# Supplementary note: stepwise changes to a minibinder against a GFA family protein

The target is a GFA family protein from Bacteria.

Target sequence: MMTGGCLCGAVRYEVAADPVYTGHCHCRSCQRSSGAGHSTYVGVPRDAMTVHGEARAYAHTGGSGLQALRHFCPACGSQLFGTAEMDPEMATLYAGSLDDPSVIRPDAAINIRSRQPWDHIAGGLPEFEGMPPGAGGA

Starting minibinder sequence: NHFEFASIEDMLAFAQYTLRTDKSLSPSLRAWLERIIAALESFLASDDADDEEAAEDFYEEMQQYLFEFVMRRKKANQ

Predicted structure:
Amino acid sequence: MMTGGCLCGAVRYEVAADPVYTGHCHCRSCQRSSGAGHSTYVGVPRDAMTVHGEARAYAHTGGSGLQALRHFCPACGSQLFGTAEMDPEMATLYAGSLDDPSVIRPDAAINIRSRQPWDHIAGGLPEFEGMPPGAGGA
Amino acid sequence: NHFEFASIEDMLAFAQYTLRTDKSLSPSLRAWLERIIAALESFLASDDADDEEAAEDFYEEMQQYLFEFVMRRKKANQ
């Protein structure tokens, strides 16, 4: 069971499932919303997640026409998890909100063409044989 | 590991091929892939497809959804 919450403790969550996916996203939206060079997120089944306290949501409608929500603590501002109409069965935990983020094993980095030059990817990615364009994790 | 498509058109080709050929998709994964395809087709048919900024934003959005789809499919297949 994974647990997490905001900086001030007003909002907490529990997840009774293992991660389904973990990624680093370097898109500009993730940079702006996190205030960092990328967002690290963990996909979990929504029905395995229990939230305590009152998170607030920021809604954004993307080019898909579907809404995505970023849930945060209104008392301290901490970003906690995301949900989206595109995939209503899942939630994405922001890895930094986990009580023990060291258990996270990222599967890939995405949108790296938007990565800032000061934002280094752990694990020696320049030494990794690159994936072909358009054939990513397929 | 990097996960990256070269274009929105390549995303659509991948998604359509997968829907057509992968007989093991669960009903929920199939429905999700169909939503992905619908979003890609609608965007490519829109006036926004000729707007470089709109296309880049949409690309980044769909890149994330396709990564998540591929990972969920991989986990479902063991």

All structures and outcomes here are computed, not measured: changes in binding reflect how favourably a structure prediction model rated each variant's interface.

## Step 1: K75G

The first reference was the starting design. Near the end of the binder's helix 3, K75 was changed to glycine. The lysine side chain had rested against V20 of the target.

The change was predicted to be harmless, with binding about the same, and the reference kept K75. G75 had no lasting contact with the target. The lysine's contact with V20 was probably peripheral, since removing the whole side chain cost little.

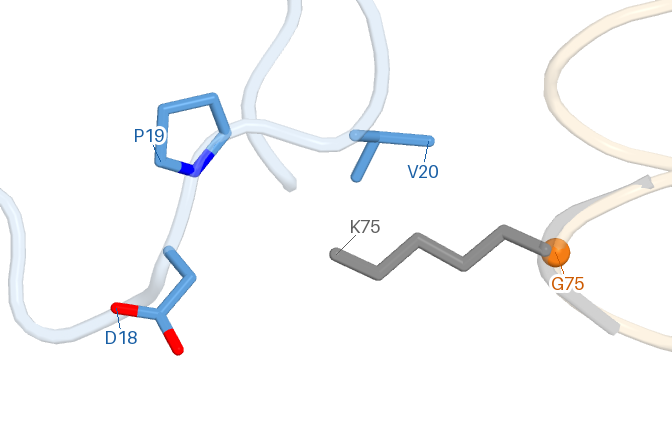
K75G on the binder, with the old side chain in gray, the new residue in orange and target residues P19 and V20 in blue. Each close-up shows one of several predicted models, with close polar atoms joined by dashes; the description keeps to bonds found in a majority of the models.

## Step 2: M62L + Y65L

Two helix 3 residues were changed to leucine together. In the reference, M62 packed against target M86, and Y65 against A84 and M86.

By the score, the pair was level with the reference, which stayed as it was. L65 still met M86, L62 lost its steady contact, and binder residue I36 moved into contact with M86. One greasy side chain may substitute for another around this methionine.

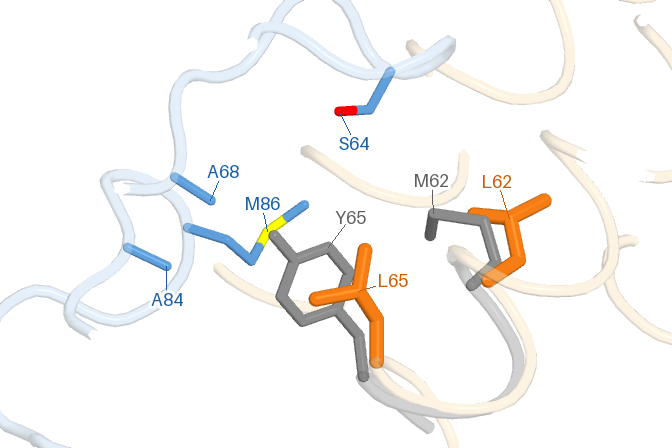
M62L and Y65L on the binder, near target residues A84 and M86.

## Step 3: E60R

E60, in the middle of helix 3, was changed to arginine, reversing its charge. The glutamate had packed against target residues C27 and N111, with a backbone H-bond to N111 and a side-chain H-bond to S114.

The modelled interface deteriorated, and E60 was retained. R60 kept all the same listed contacts, so these do not explain the loss. One possibility is charge: target arginines R28 and R113 lie in this region, and a positive side chain may be less welcome there than a negative one.

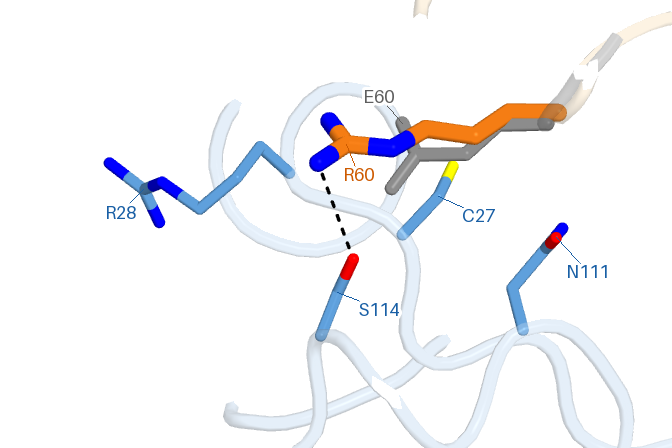
E60R on the binder, near target residues C27, R28, N111 and S114.

## Step 4: E61N + M71F

Two more helix 3 positions were changed at once. E61 had packed against target G62, and its side chain made H-bonds to S64 and to the backbone of G63 and S64. M71 had packed against Y21 and D107.

Predicted binding was weaker, and neither change was carried forward. N61 had no steady contact with the target, whereas F71 touched more of it than M71 had, adding V20 and F128. The lost H-bonds of E61 are the likelier cause, but the two changes were not tested apart.

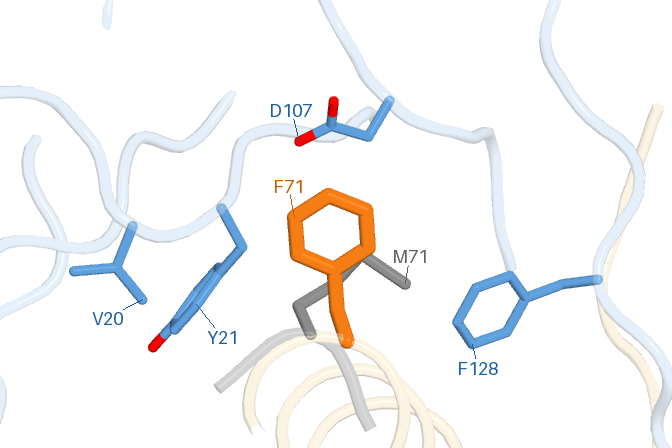
M71F on the binder, near target residues V20, Y21, D107 and F128.

## Step 5: N1Y + F3V

This step altered the loop that begins the binder. N1 had only grazed target residues A109, L125 and F128. F3 had shared a backbone H-bond with A109 and packed against I110.

The pair was predicted to be harmless, and the reference did not change. Y1 found no steady contact, and V3 made only slight contact with M131 and P132. The loop's contacts may therefore contribute little to the predicted binding.

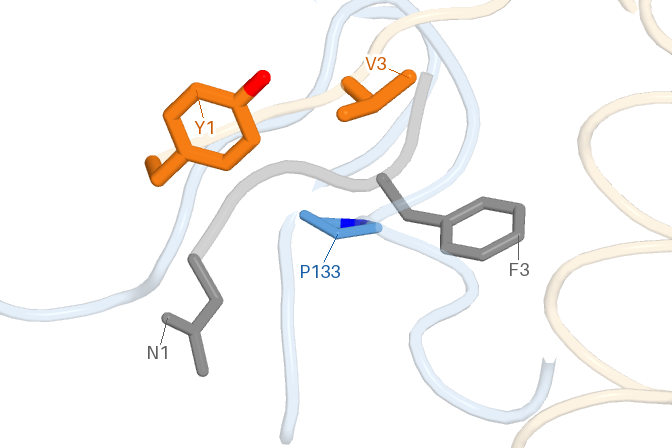
N1Y and F3V near target residue P133, with the old binder laid onto the new pose.

## Step 6: E4L

In the same loop, E4 was changed to leucine, exchanging a charged side chain for a greasy one. E4 had made only slight contact with target residues I112 and R113.

The score barely distinguished the variant from the reference, and E4 stayed. L4 had no steady contact, and the binder's modelled position shifted. Because the whole pose moved, little can be concluded about leucine at this site.

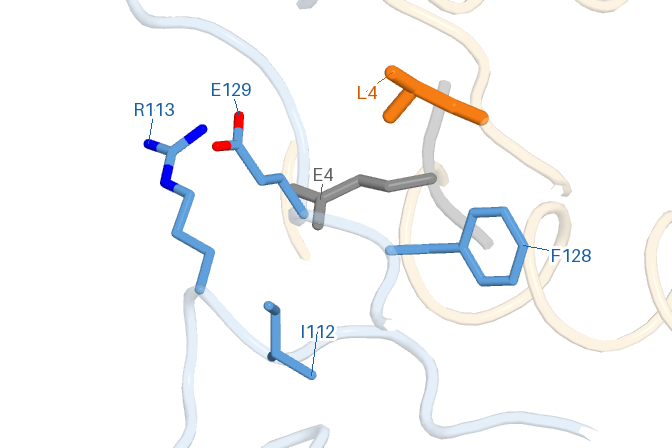
E4L on the binder, near target residues I112, R113 and F128.

## Step 7: E4D + Y59K

E4 was changed again, this time to the shorter aspartate, together with Y59 on helix 3, which became lysine. E4 had lightly touched target I112 and R113; Y59 had packed against R113.

Predicted binding was essentially unchanged, and both original residues were kept. D4 had no steady contact, and K59 placed a positive charge close to the positive R113. That pairing would be expected to be unfavourable, so any cost was either small or offset elsewhere.

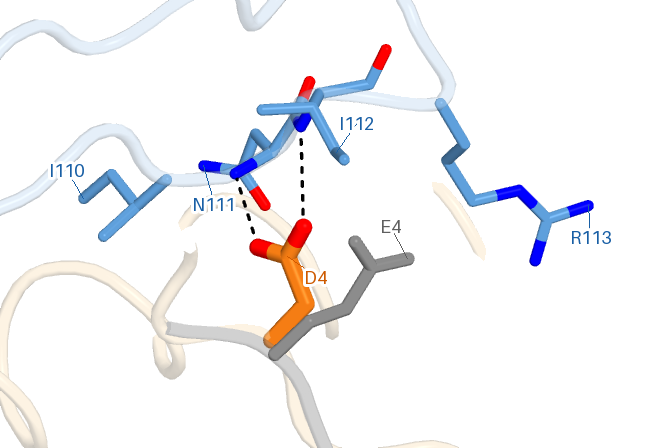
E4D on the binder, near target residues N111, I112 and R113.

## Step 8: Q64K

Q64, on helix 3, was changed to lysine. The glutamine had packed against target residues Y41 and I110.

The modelled interface improved, and Q64K became part of the reference. K64 packed against the same two residues, so the contacts alone do not account for the gain. A positive charge beside the aromatic ring of Y41 may be favourable, though this is only an inference.

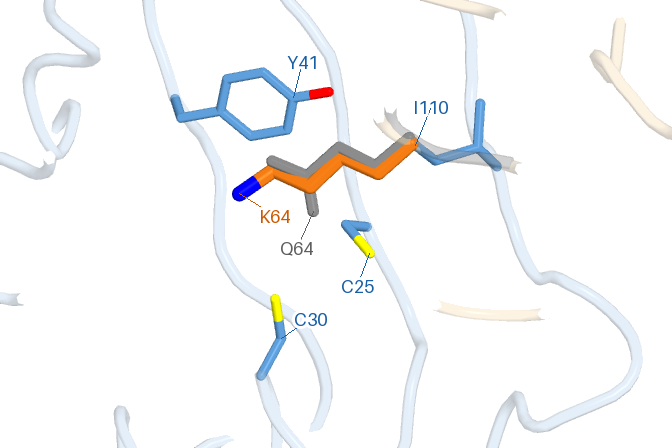
Q64K on the binder, near target residues C25, Y41 and I110.

## Step 9: N1Q + H2F

The first two loop residues were changed together. In the new reference, N1 had two H-bonds to target L125, one between backbones and one from its side chain to the backbone, and packed against L125, P126 and E127. H2 had packed against A109 and I112.

The pair was neither superior nor inferior by the score, and it was not adopted. Q1 exchanged its partners for D107, A108, A109, P126 and F128, while F2 kept A109 and I112 and added E127. The binder's first residues seem able to settle in more than one way at similar predicted strength.

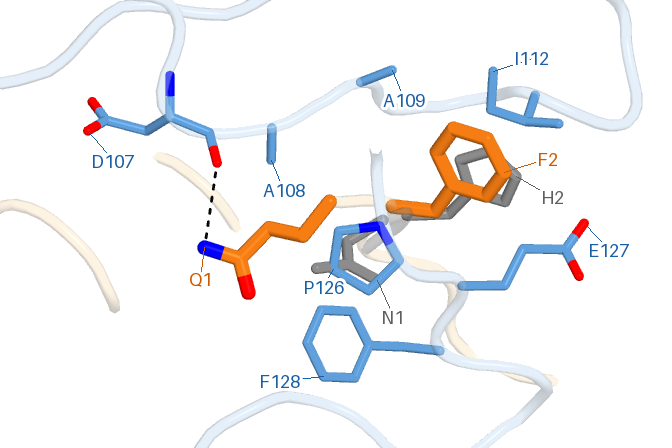
N1Q and H2F on the binder, near target residues D107, A109, I112, P126 and F128.

## Step 10: E53D

At the start of helix 3, E53 was changed to aspartate, which has the same charge on a shorter side chain. E53 had no steady contact with the target.

There was no meaningful change in predicted binding, and the reference stood. D53 also made no steady contact, as might be expected of a conservative change away from the interface.

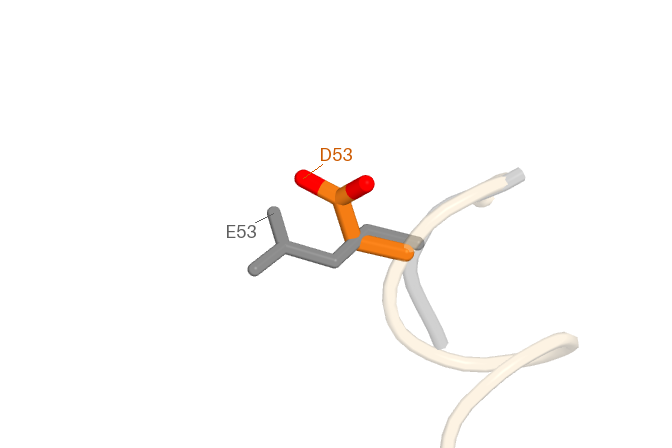
E53D on the binder, with no target residue close enough to be drawn.

## Step 11: F14Y

F14, on helix 1, was changed to tyrosine, which adds a hydroxyl group to the ring. The phenylalanine had packed against target residues M131 and P132.

The change was predicted to be harmless, and F14 remained. Y14 lost its steady contact with both residues, which suggests that this edge of the interface adds little to the prediction.

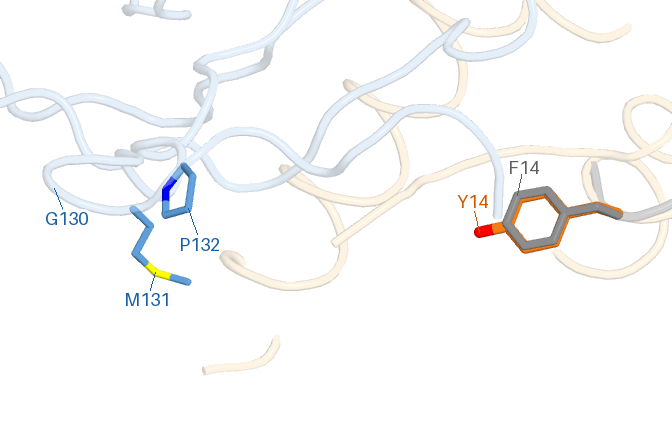
F14Y on the binder, near target residues M131 and P132.

## Step 12: L33A + Q63N

L33, on helix 2, was changed to alanine, and Q63, on helix 3, to asparagine. L33 had no steady contact with the target, while Q63 had packed against N111.

Predicted binding was stronger, and both changes entered the reference. N63 formed an H-bond with N111, and the unchanged E4 gained side-chain H-bonds to the backbone of N111 and I112. These added polar contacts may underlie the improvement, but the separate share of each change is unknown.

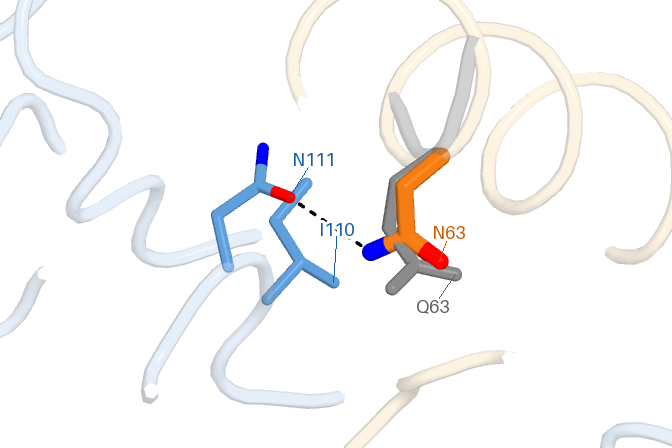
Q63N on the binder, near target residues I110 and N111.

## Step 13: F67T

F67, on helix 3, was changed to threonine. The phenylalanine had packed against six target residues: Y21, T22, G23, D107, A108 and I110.

The change was predicted to be very harmful, with a large loss, and F67 was kept. T67 reached only I110, and contacts made by N1, F3 and E4 in the binder's first loop were lost too. Threonine is probably too small to fill the space the aromatic ring had occupied.

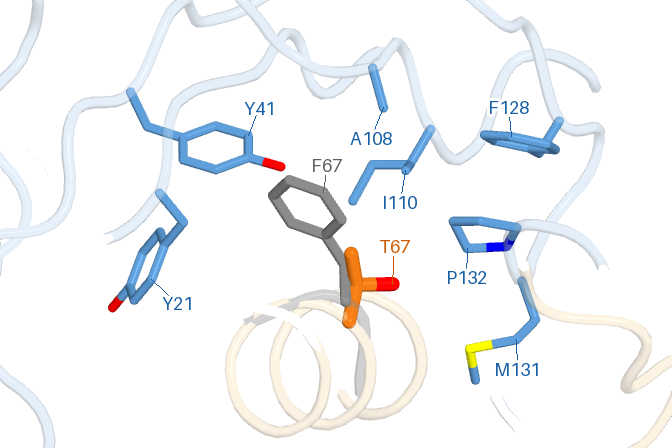
F67T on the binder, near target residues Y21, A108, I110 and F128.

## Step 14: W32M

W32, on helix 2, was changed to methionine. The tryptophan side chain had an H-bond to the backbone of target M86 and packed against M86 and D87.

The modelled interface improved by a large margin, and W32M joined the reference. M32 itself touched only D87, but neighbouring R35 gained contact with L66 and an H-bond to the backbone of E85. The smaller, unbranched side chain may have given R35 room to settle, although F3 and K64 both lost contact with I110.

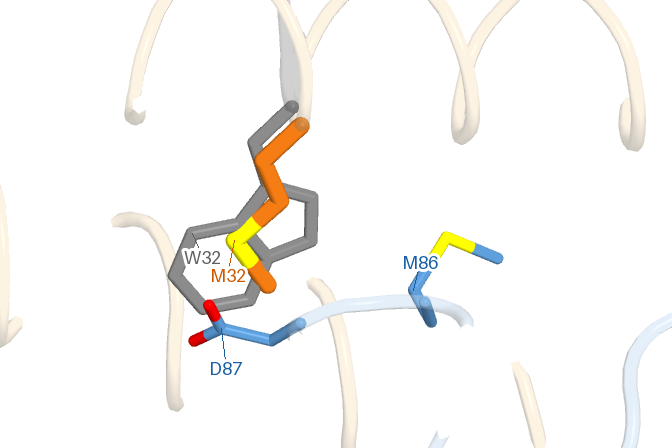
W32M on the binder, near target residues M86 and D87.

## Step 15: F67S

Position 67 was changed again, now to serine. In the current reference, F67 packed against target F128 as well as Y21, T22, G23, D107, A108 and I110.

The variant was inferior by the score, and F67 stayed in place. S67 touched only I110, and binder residue E68 lost its H-bond to Y41. As with threonine, a small polar side chain probably leaves this greasy, partly aromatic site underfilled.

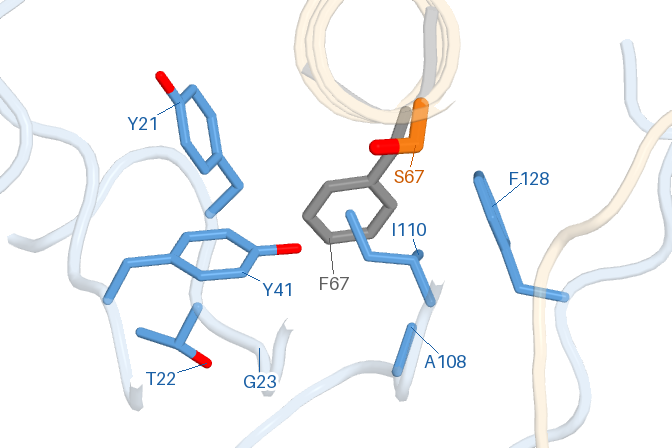
F67S on the binder, near target residues Y21, T22, G23, A108, I110 and F128.

## Step 16: E56Q + K75A

Two helix 3 residues were changed together. E56 had formed a salt bridge with target R113, and K75 had packed against V20.

Predicted binding held steady, and the reference was left alone. Q56, without the negative charge, only brushed S114, and A75 made slight contact with V20. The salt bridge may thus matter less than its charges suggest; the result for K75 agrees with that of K75G.

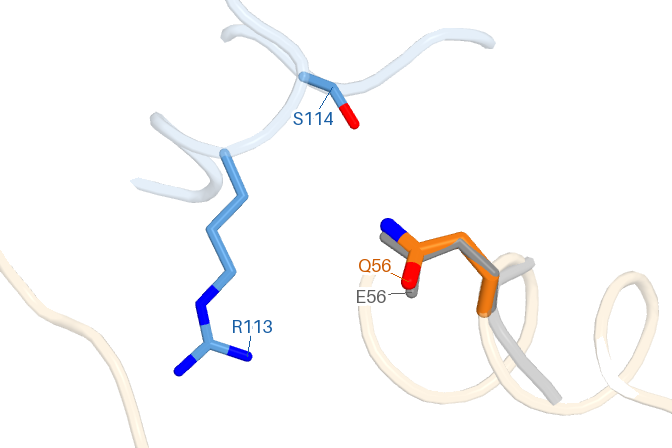
E56Q on the binder, near target residues R113 and S114.

## Step 17: R72Y

R72, on helix 3, was changed to tyrosine. The arginine had formed salt bridges with target D87 and E89 and packed against Y21, D87 and M90.

The change was predicted to be harmful, and R72 was retained. Y72 packed against V20 and M90 but could not form either salt bridge. Losing a positive charge opposite two acidic residues is the likely reason.

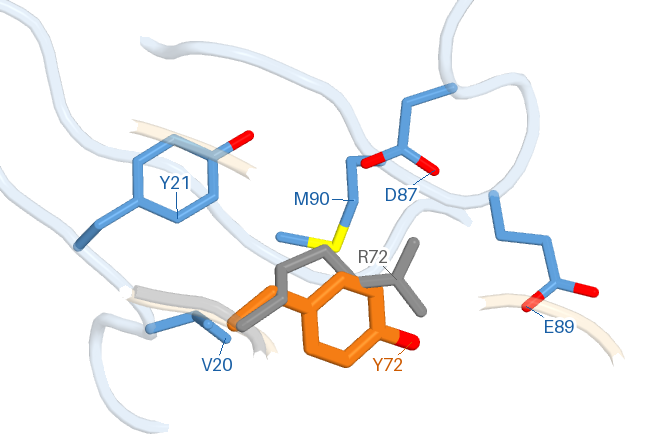
R72Y on the binder, near target residues D87, E89 and M90.

## Step 18: A6Q

A6, just before helix 1, was changed to glutamine. The alanine had made only slight contact with target residues R113, A135 and G136.

The longer polar side chain made no real difference to predicted binding, and A6 was kept. Q6 still only skimmed R113, so it gained no clear new partner.

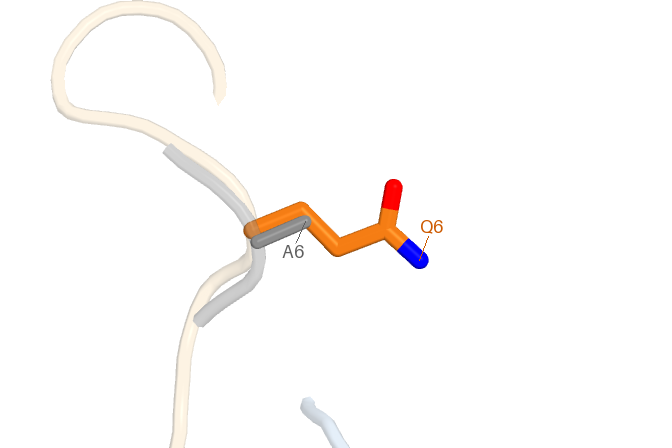
A6Q on the binder, with no target residue close enough to be drawn.

## The final design

The overall best was the reference set at step 14, which carries W32M, L33A, Q63N and Q64K. Its predicted binding is far stronger than that of the starting design.

Final minibinder sequence: NHFEFASIEDMLAFAQYTLRTDKSLSPSLRAMAERIIAALESFLASDDADDEEAAEDFYEEMNKYLFEFVMRRKKANQ

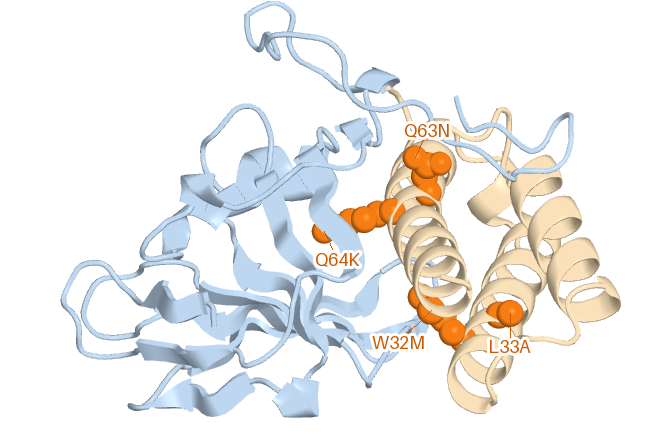
The whole final complex, with the target in pale blue, the binder in pale orange and the side chains that differ from the start as orange spheres.

## What this target wants from a binder

The predictions favor a binder whose helix 3 carries most of the interface. Position 67 needs a large aromatic side chain against Y21, G23, A108, I110 and F128 of the target; threonine and serine both fell short. Position 72 calls for a positive charge facing D87 and E89, which tyrosine could not supply. Position 60 favors glutamate over arginine, and glutamate at 61 is probably worth keeping for its H-bonds around S64, though it was tested only alongside M71F.

Lysine suits position 64, beside Y41. On helix 2, methionine is preferred to tryptophan at 32, next to an arginine at 35 that reaches E85 and M86. Asparagine at 63 and alanine at 33 helped as a pair, with their separate effects unresolved.

Other sites look forgiving: the first loop, position 14 and position 75 all accepted changes with little predicted effect, as did 62 and 65 when both became leucine. The clearest things to avoid are small polar residues at 67, loss of the positive charge at 72 and a positive charge at 60.